Target, a helix-turn-helix transcriptional regulator from Actinomycetes: MTSVDGVPGGEISPPVEGGRPATVHRLTLEQSIAQSARQMRLARGMTLAELAAKVGISRQMLSKIENAQTSSSLATIDALAKGLEVPVTSLFRAADNETQAVFVKAGQAPETIRRGSNLGHTYQLLGALTGRNSNLEPLLVTLTEDSQVFPLFQHTGTEFVYILEGVMEYQHQDRTYRLEAGDSILFDGEGVHGPANLIETPVRFLSVFAHQDKQLDSFNEPHPHTQTR

Starting design, an 81-residue minibinder: MSRAVRDAKELAEEILSGASERERREARRLGRRHEDNDDMMMIWLLFLGFKYRFGLRRVARRLEERGYELAAELMRFVFRQ

Backbone model:
């Protein structure tokens, strides 16, 4: 398994001979939180006073945090993320802005609940990057013959679906598409969408959801159509 | 060494089990910078969860069992992202 990852210690080590390793500036955790919080506050047009009020700390304390002049508590970083309306993981973006990847071993992807989903529907999160430039949420979706209700979804953002196995009909707005292994569809999530009929089960597909930065919990809110079937 | 620091270091090893030896050394070096601050050690553990994404459900459960409820809640949030 990972002891035999693609870069085990002796075989494919990055060479240092003949060249210097690229110089990489490493931030402390305090500096990373500071940089991320400041960038997000400014991007949202908020003053220190406004964010401090939302977080429940003094303006002076927030200033110290944004200048990496003090350590933070878990409660403070949780409140800071909530005040900025971002995932707490966004506060680590500066610490992880170099060559980071999320690896999920086959069979170890966590299952997640998509509000409005039903029996016979399995959603597994294949990883997530954080930060302004990466809002992708790749899901592995499995639909079995036990699926009796096909909820419809609607959300901001773009979604890409690629069929790995099976055959289904997939609806977007008033159009229905027959999708087989190897087929894909890319669509605007604000159009009502979802599986409409399973023709050959199981249907397994990759669903990559591209969020706008404000969609912290979009997968947890069913649309009216998901509750009427 | 405080209980929180010992617990964070123990749980970090589970998260790091999927990382290369070089990555483990770097992660541990970063953690040693914060061994005098319980909150920063939990923030360090949360950062490792975000970065390496191994064993997070078990780590969150163990955090909760040991009374670190906010850390557990945040760790569960990390693996859902």
């Amino acid at each position: 398994m990972t002891s035999v990852d693609g870069v085990p210690g002796g075989e494919i080590s990055p060479p240092v001979e003949g060249g210097r390793p690229a110089t990489v500036h490493r931030l402390t955790l305090e500096q990373s939180i500071a940089q991320s919080a400041r960038q997000m506050r400014l991007a949202r047009g908020m003053t220190l006073a406004e964010l401090a009020a939302k977080v429940g700390i003094s303006r002076q304390m927030l200033s110290k945090i944004e200048n990496a002049q003090t350590s933070s508590s878990l409660a403070t970083i949780d409140a800071l993320a909530k005040g900025l309306e971002v995932p707490v993981t966004s506060l680590f973006r500066a610490a992880d802005n170099e060559t980071q990847a999320v690896f999920v071993k086959a069979g170890q992807a966590p299952e997640t609940i998509r509000r409005g989903s039903n029996l016979g529907h399995t959603y597994q999160l294949l990883g997530a990057l954080t930060g302004r430039n990466s809002n992708l949420e790749p899901l592995l979706v499995t639909l079995t013959e036990d699926s009796q209700v096909f909820p419809l979804f609607q959300h901001t953002g773009t979604e890409f679906v690629y069929i790995l196995e099976g055959v289904m009909e997939y609806q977007h707005q008033d159009r229905t598409y027959r999708l087989e292994a190897g087929d894909s569809i890319l669509f605007d999530g604000e159009g009502v969408h979802g599986p409409a009929n399973l023709i050959e089960t199981p249907v397994r597909f990759l669903s990559v959801f591209a969020h706008q930065d404000k969609q912290l919990d979009s997968f947890n809110e069913p649309h009216p159509h998901t509750q009427t079937r | 060494m405080s209980r929180a620091v010992r617990d964070a270091k123990e749980l970090a090893e589970e998260i790091l089990s999927g990382a290369s030896e070089r990555e483990r050394r770097e992660a541990r070096r970063l953690g040693r910078r914060h061994e005098d601050n319980d909150d920063m050690m939990m923030i360090w553990l949360l950062f490792l969860g975000f970065k390496y994404r191994f064993g997070l459900r078990r780590v969150a459960r163990r955090l909760e069992e040991r009374g670190y409820e906010l850390a557990a809640e945040l760790m569960r949030f990390v693996f859902r992202q």

The site was a hydrophobic patch formed by target L29, L74, I77, V88 and F92, with polar and charged residues such as R26, E30, S73, T89 and D96 around it. The starting binder laid helix 3 across this patch through M40, I43, L46, F47 and F50. Its helix 2 ran past target R26, T28 and L29, while helix 5 met target L74, A75 and P87 to T89.

Every statement about binding here derives from a prediction, with structures and outcomes alike computed rather than measured. Each binder mutant was made from, and compared with, the best design up to that point, called the reference.

## Mutant 1: F50Y and A71L

Together, F50Y and A71L were predicted to be beneficial. In a shifted pose, Y50 on helix 3 kept the old packing against target T89, F92 and D96, reached R132 and hydrogen-bonded to D96. On helix 5, L71 settled against target L74, which alanine had only grazed, and the binder's own L74 joined it. Either mutation could account for the gain, and both were carried forward.

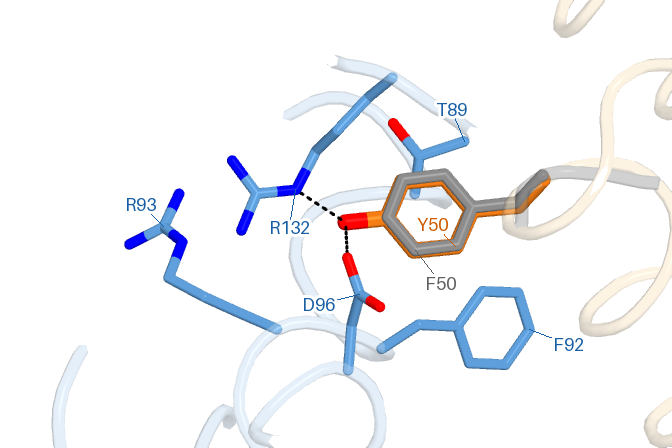
F50Y near target T89, F92, D96 and R132, with the old binder laid onto the new pose (old side chain gray, new one orange, target residues blue). Dashes in these pictures mark polar contacts in a single prediction; the text counts only contacts that most of the models share.

## Mutant 2: F77E

Predicted affinity rose with F77E. The phenylalanine on helix 5 had rested on target P87, whereas the glutamate only brushed V88. As the pose moved, binder D39 gained a hydrogen bond to the backbone of target L74, binder L74 reached target V88, and binder Q81 met target P87. These gains may have outweighed the packing lost by binder I43 and F54 on target S73 and E221, respectively. This mutant became the reference.

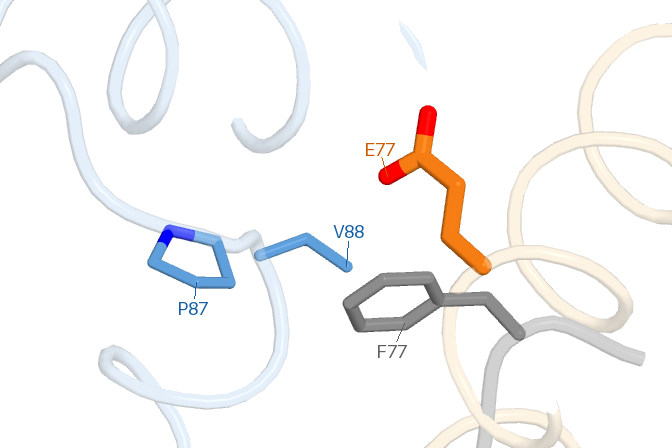
F77E beside target P87 and V88.

## Mutant 3: F79A

F79A was predicted to be neutral and was not kept. Neither side chain at this helix 5 position made lasting contact with the target, which probably explains why the ring was dispensable.

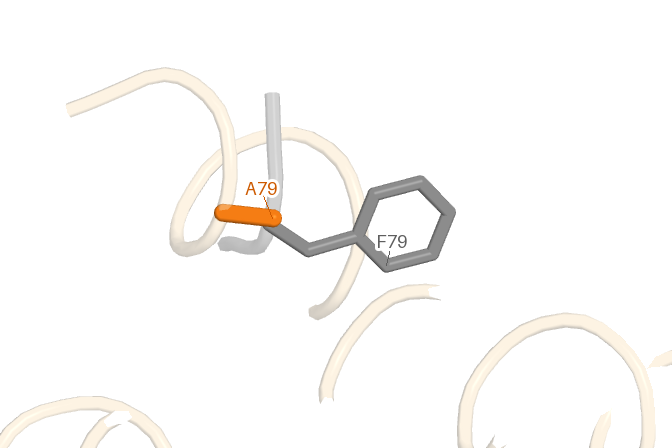
F79A, with no target residue near enough to draw.

## Mutant 4: V78A

Computed binding went down with V78A, so valine stayed. It had packed against target T89 from helix 5, and the shorter alanine no longer held that contact. The hydrogen bond from binder D39 to the target L74 backbone also disappeared, suggesting that the valine helped seat the binder.

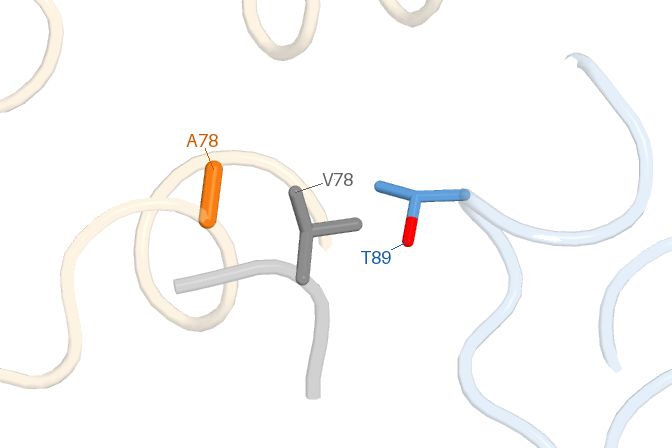
V78A beside target T89.

## Mutant 5: D39W

D39W brought a large predicted loss and was dropped. The aspartate on helix 3 had sat against target S73 and hydrogen-bonded to the backbone of target L74. The mutant could not be placed reliably on the target, plausibly because an indole was too bulky for so close an approach.

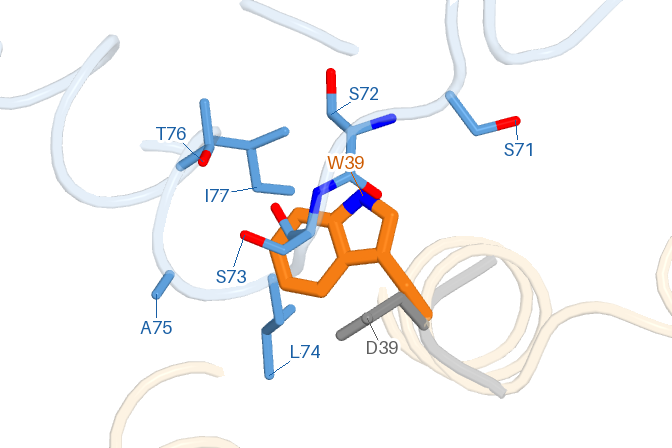
D39W laid onto the earlier design's pose, near target S71 to I77.

## Mutant 6: I43L and F54L

The pair I43L and F54L was predicted to be deleterious and was set aside. On helix 3, L43 retained isoleucine's contacts with target L74 and I77 but lost F92. The binder's loop position 54 gave up only a faint contact with target Q215. Poorer fit of the differently branched leucine at 43 seems the likelier cause, though neither mutation was tested alone.

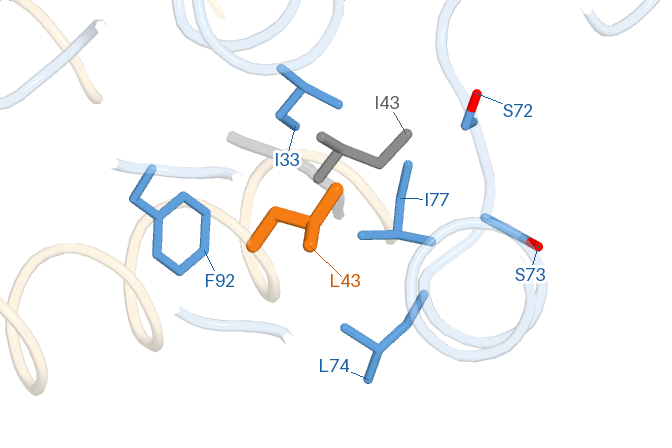
I43L among target I33, S72, S73, L74, I77 and F92.

## Mutant 7: E26L

Predicted affinity held steady with E26L, and the reference stood. E26 on helix 2 had formed a salt bridge with target R26 while lying close to the like-charged target E98. In a shifted pose, leucine merely skimmed E98. Removing an attraction and a repulsion together may have cancelled out.

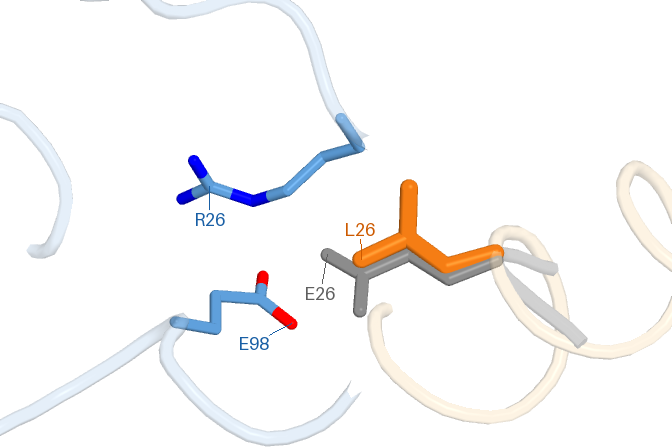
E26L near target R26 and E98.

## Mutant 8: M42F

M42F left computed binding about the same and was not adopted. The ring on helix 3 leaned on target L74, which methionine had scarcely reached, and binder E26 added packing against target R26. Binder L46, however, came away from target V88, so the mutation may simply have traded contacts.

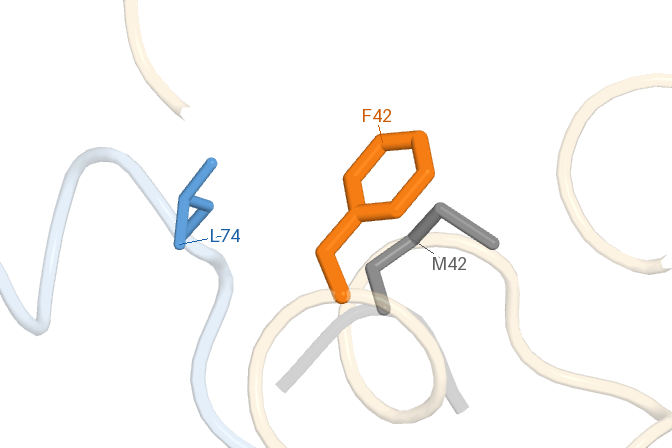
M42F beside target L74.

## Mutant 9: H34Y

H34Y gave a predicted gain and entered the reference. Histidine on helix 2 had made only glancing contact with target L29 and E30. Tyrosine packed against both and hydrogen-bonded to E30 and the L29 backbone, so its longer, hydroxyl-tipped side chain appears to suit this partly polar rim. Binder R33 also gained packing on target T28 and a salt bridge to target E30, although binder D39 lost its hydrogen bond to the target backbone.

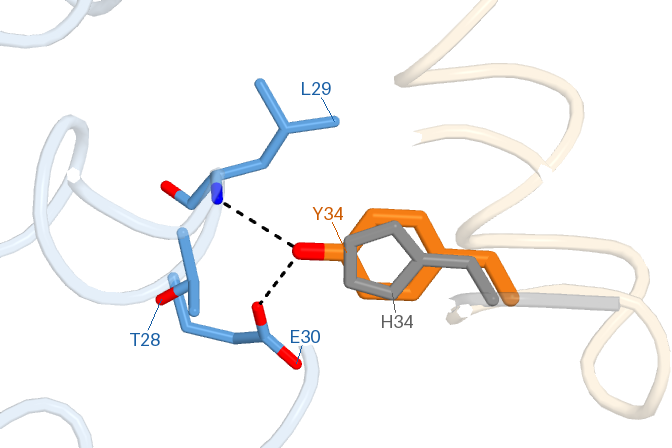
H34Y next to target T28, L29 and E30.

## Mutant 10: R33A and L71K

Predicted affinity fell sharply when R33A was combined with L71K, and neither was kept. R33 had engaged target T28 and E30, and L71 had covered target L74. No reliable pose emerged for the mutant. Losing the salt bridge or placing a charge against a hydrophobic leucine could each be costly, and their effects could not be separated.

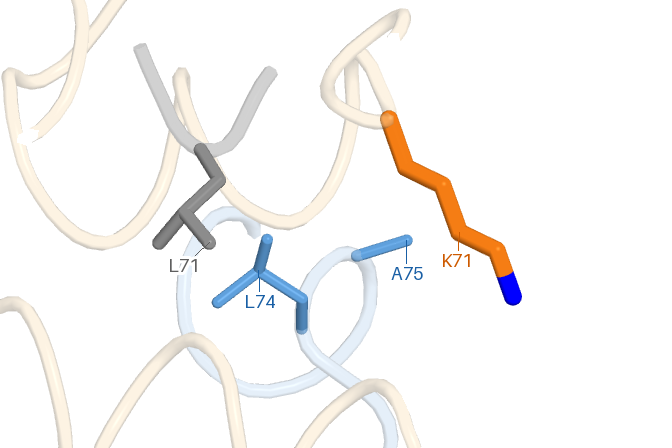
L71K laid onto the earlier design's pose, near target L74 and A75.

## Mutant 11: E26A

E26A made no clear difference to predicted affinity, so glutamate remained. Alanine lost both the salt bridge to target R26 and the proximity to target E98. Binder F47 picked up target D96, while binder L74 and Q81 left target V88 and P87, respectively. As with E26L, the charge here seemed to offer little net benefit.

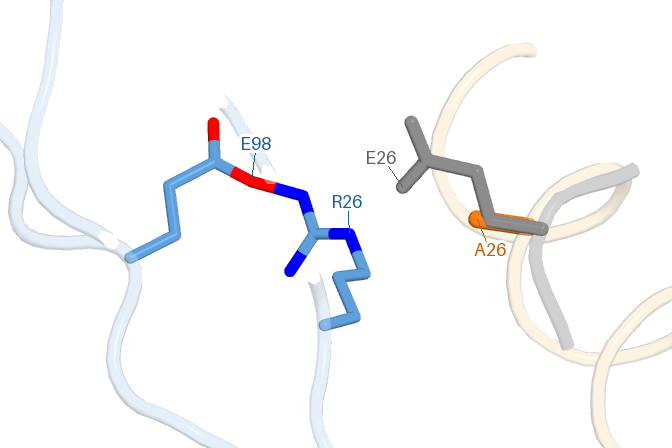
E26A near target R26 and E98.

## Mutant 12: K51M

K51M was predicted to be neutral and was not carried forward. The lysine on helix 3 had made a salt bridge to target D96 and a backbone-to-backbone hydrogen bond with target R132. Methionine only grazed target H25, T130 and G131. The pose shifted, and new contacts, including a hydrogen bond from binder Y50 to target D96, may have compensated.

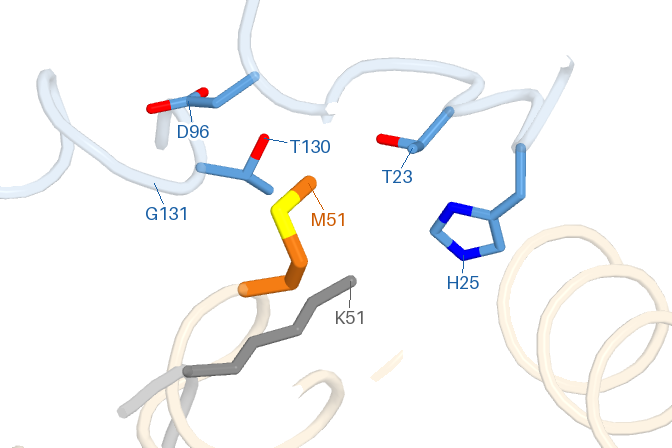
K51M among target T23, H25, D96, T130 and G131.

## Mutant 13: I43Y and G55N

Computed binding went far down with I43Y and G55N, and both were discarded. Y43 kept target I77 and F92 but exchanged S72, S73 and L74 for L29 and I33. In the altered pose, helix 5 lost packing on target V88 and T89. The binder's loop position 55 had no stable target contact before or after. Crowding by tyrosine is therefore the likelier cause, although replacing a loop glycine may also have mattered.

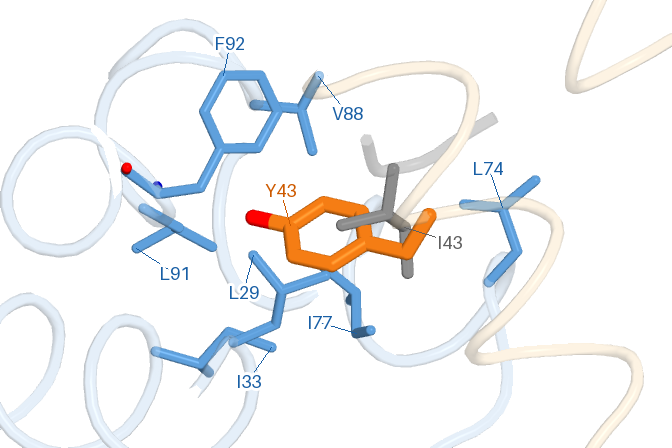
I43Y among target L29, I33, L74, I77 and F92.

## Mutant 14: R57H

With R57H, predicted affinity was essentially unchanged, and the reference was retained. The pose moved, but neither arginine nor histidine engaged the target steadily from this helix 4 position.

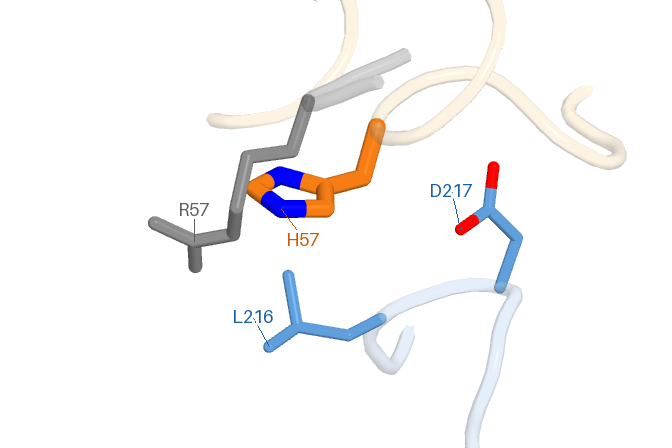
R57H with target L216 and D217.

## Mutant 15: E23L

E23L produced neither a predicted gain nor a loss and was not kept. Leucine on helix 2 gave up glutamate's hydrogen bond to target T130, and the shifted pose lacked the salt bridge between binder R33 and target E30. Neither polar contact appears to have been essential.

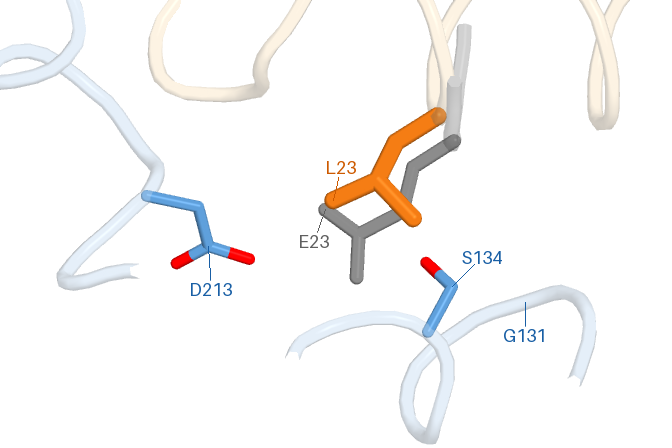
E23L near target G131, S134 and D213, with the old binder laid onto the new pose.

## Mutant 16: I43R

I43R was predicted to be strongly deleterious and was rejected. Isoleucine had nestled among target S72, S73, L74, I77 and F92, whereas the mutant's placement was uncertain. A long, charged side chain probably could not be buried in this largely hydrophobic pocket.

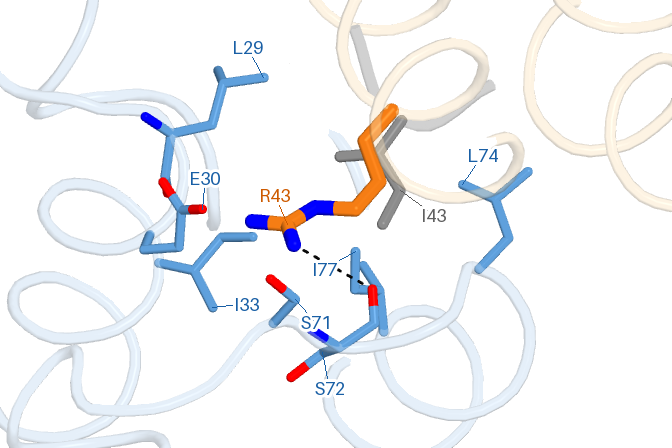
I43R among target L29, E30, I33, S72, L74 and I77.

## Mutant 17: K51H

Computed binding stayed level with K51H, and lysine was retained. Histidine lost the salt bridge to target D96 but, in a shifted pose, lay against target H25 and G131 and made backbone hydrogen bonds with G131 and R132. Binder Y50 again hydrogen-bonded to target D96, perhaps standing in for the lysine.

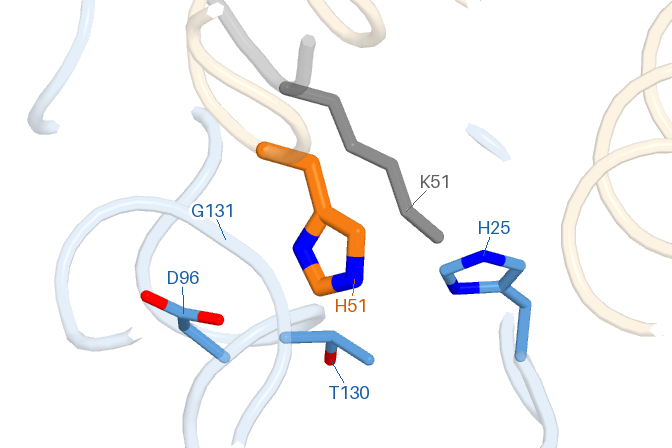
K51H near target H25, D96, T130 and G131.

## Mutant 18: D39Y

Predicted affinity fell steeply with D39Y, which was not kept. The mutant yielded no trustworthy pose. In this reference D39 still lay against target S73 but no longer hydrogen-bonded to the target backbone, so excess bulk or lost charge explains both aromatic substitutions better than loss of that bond does.

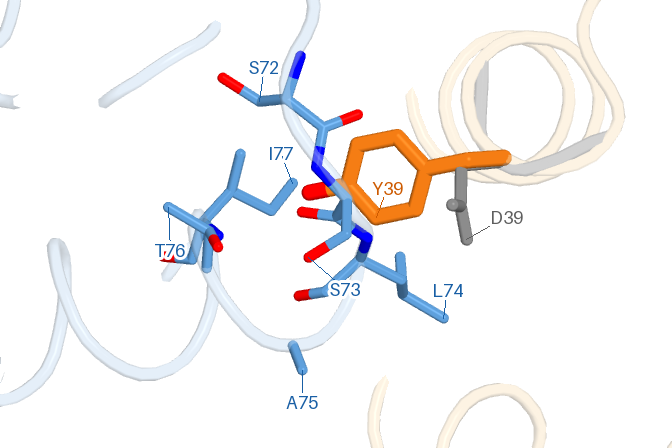
D39Y laid onto the earlier design's pose, near target S72 to I77.

## Overall best design

Mutant 9, carrying H34Y, F50Y, A71L and F77E, ranked highest, with a confidently modelled interface and a large predicted gain over the start.

Its sequence: MSRAVRDAKELAEEILSGASERERREARRLGRRYEDNDDMMMIWLLFLGYKYRFGLRRVARRLEERGYELLAELMREVFRQ

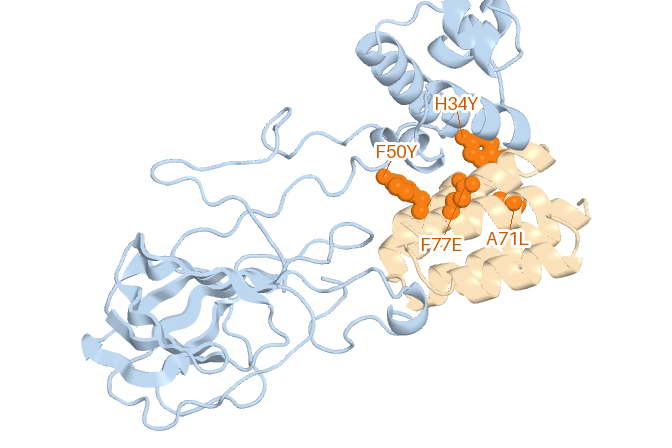
The final complex, with the target pale blue, the binder pale orange and the side chains that differ from the start as orange spheres.

## What the predictions favored

The predictions favored a hydrophobic face on binder helix 3, with M40, I43, W44, L46 and F47 covering the patch around target L29 and F92. Isoleucine was preferred at 43 and the small aspartate at 39. On helix 5, aliphatic L70, L71, L74 and V78 extended the packing over target L74, V88 and T89, while glutamate outranked phenylalanine at 77. At the rims, the favored design used tyrosines that both packed and hydrogen-bonded, at 34 and 50, although Y50 was only introduced together with L71.

Binder positions 23, 26, 42, 51, 57 and 79 tolerated the substitutions tried, even where a salt bridge was lost. The predictions argued against bulky aromatics at 39, shortening V78 and arginine at 43. On the less direct evidence of paired mutations, they also disfavored leucine or tyrosine at 43, and lysine at 71 combined with alanine at 33.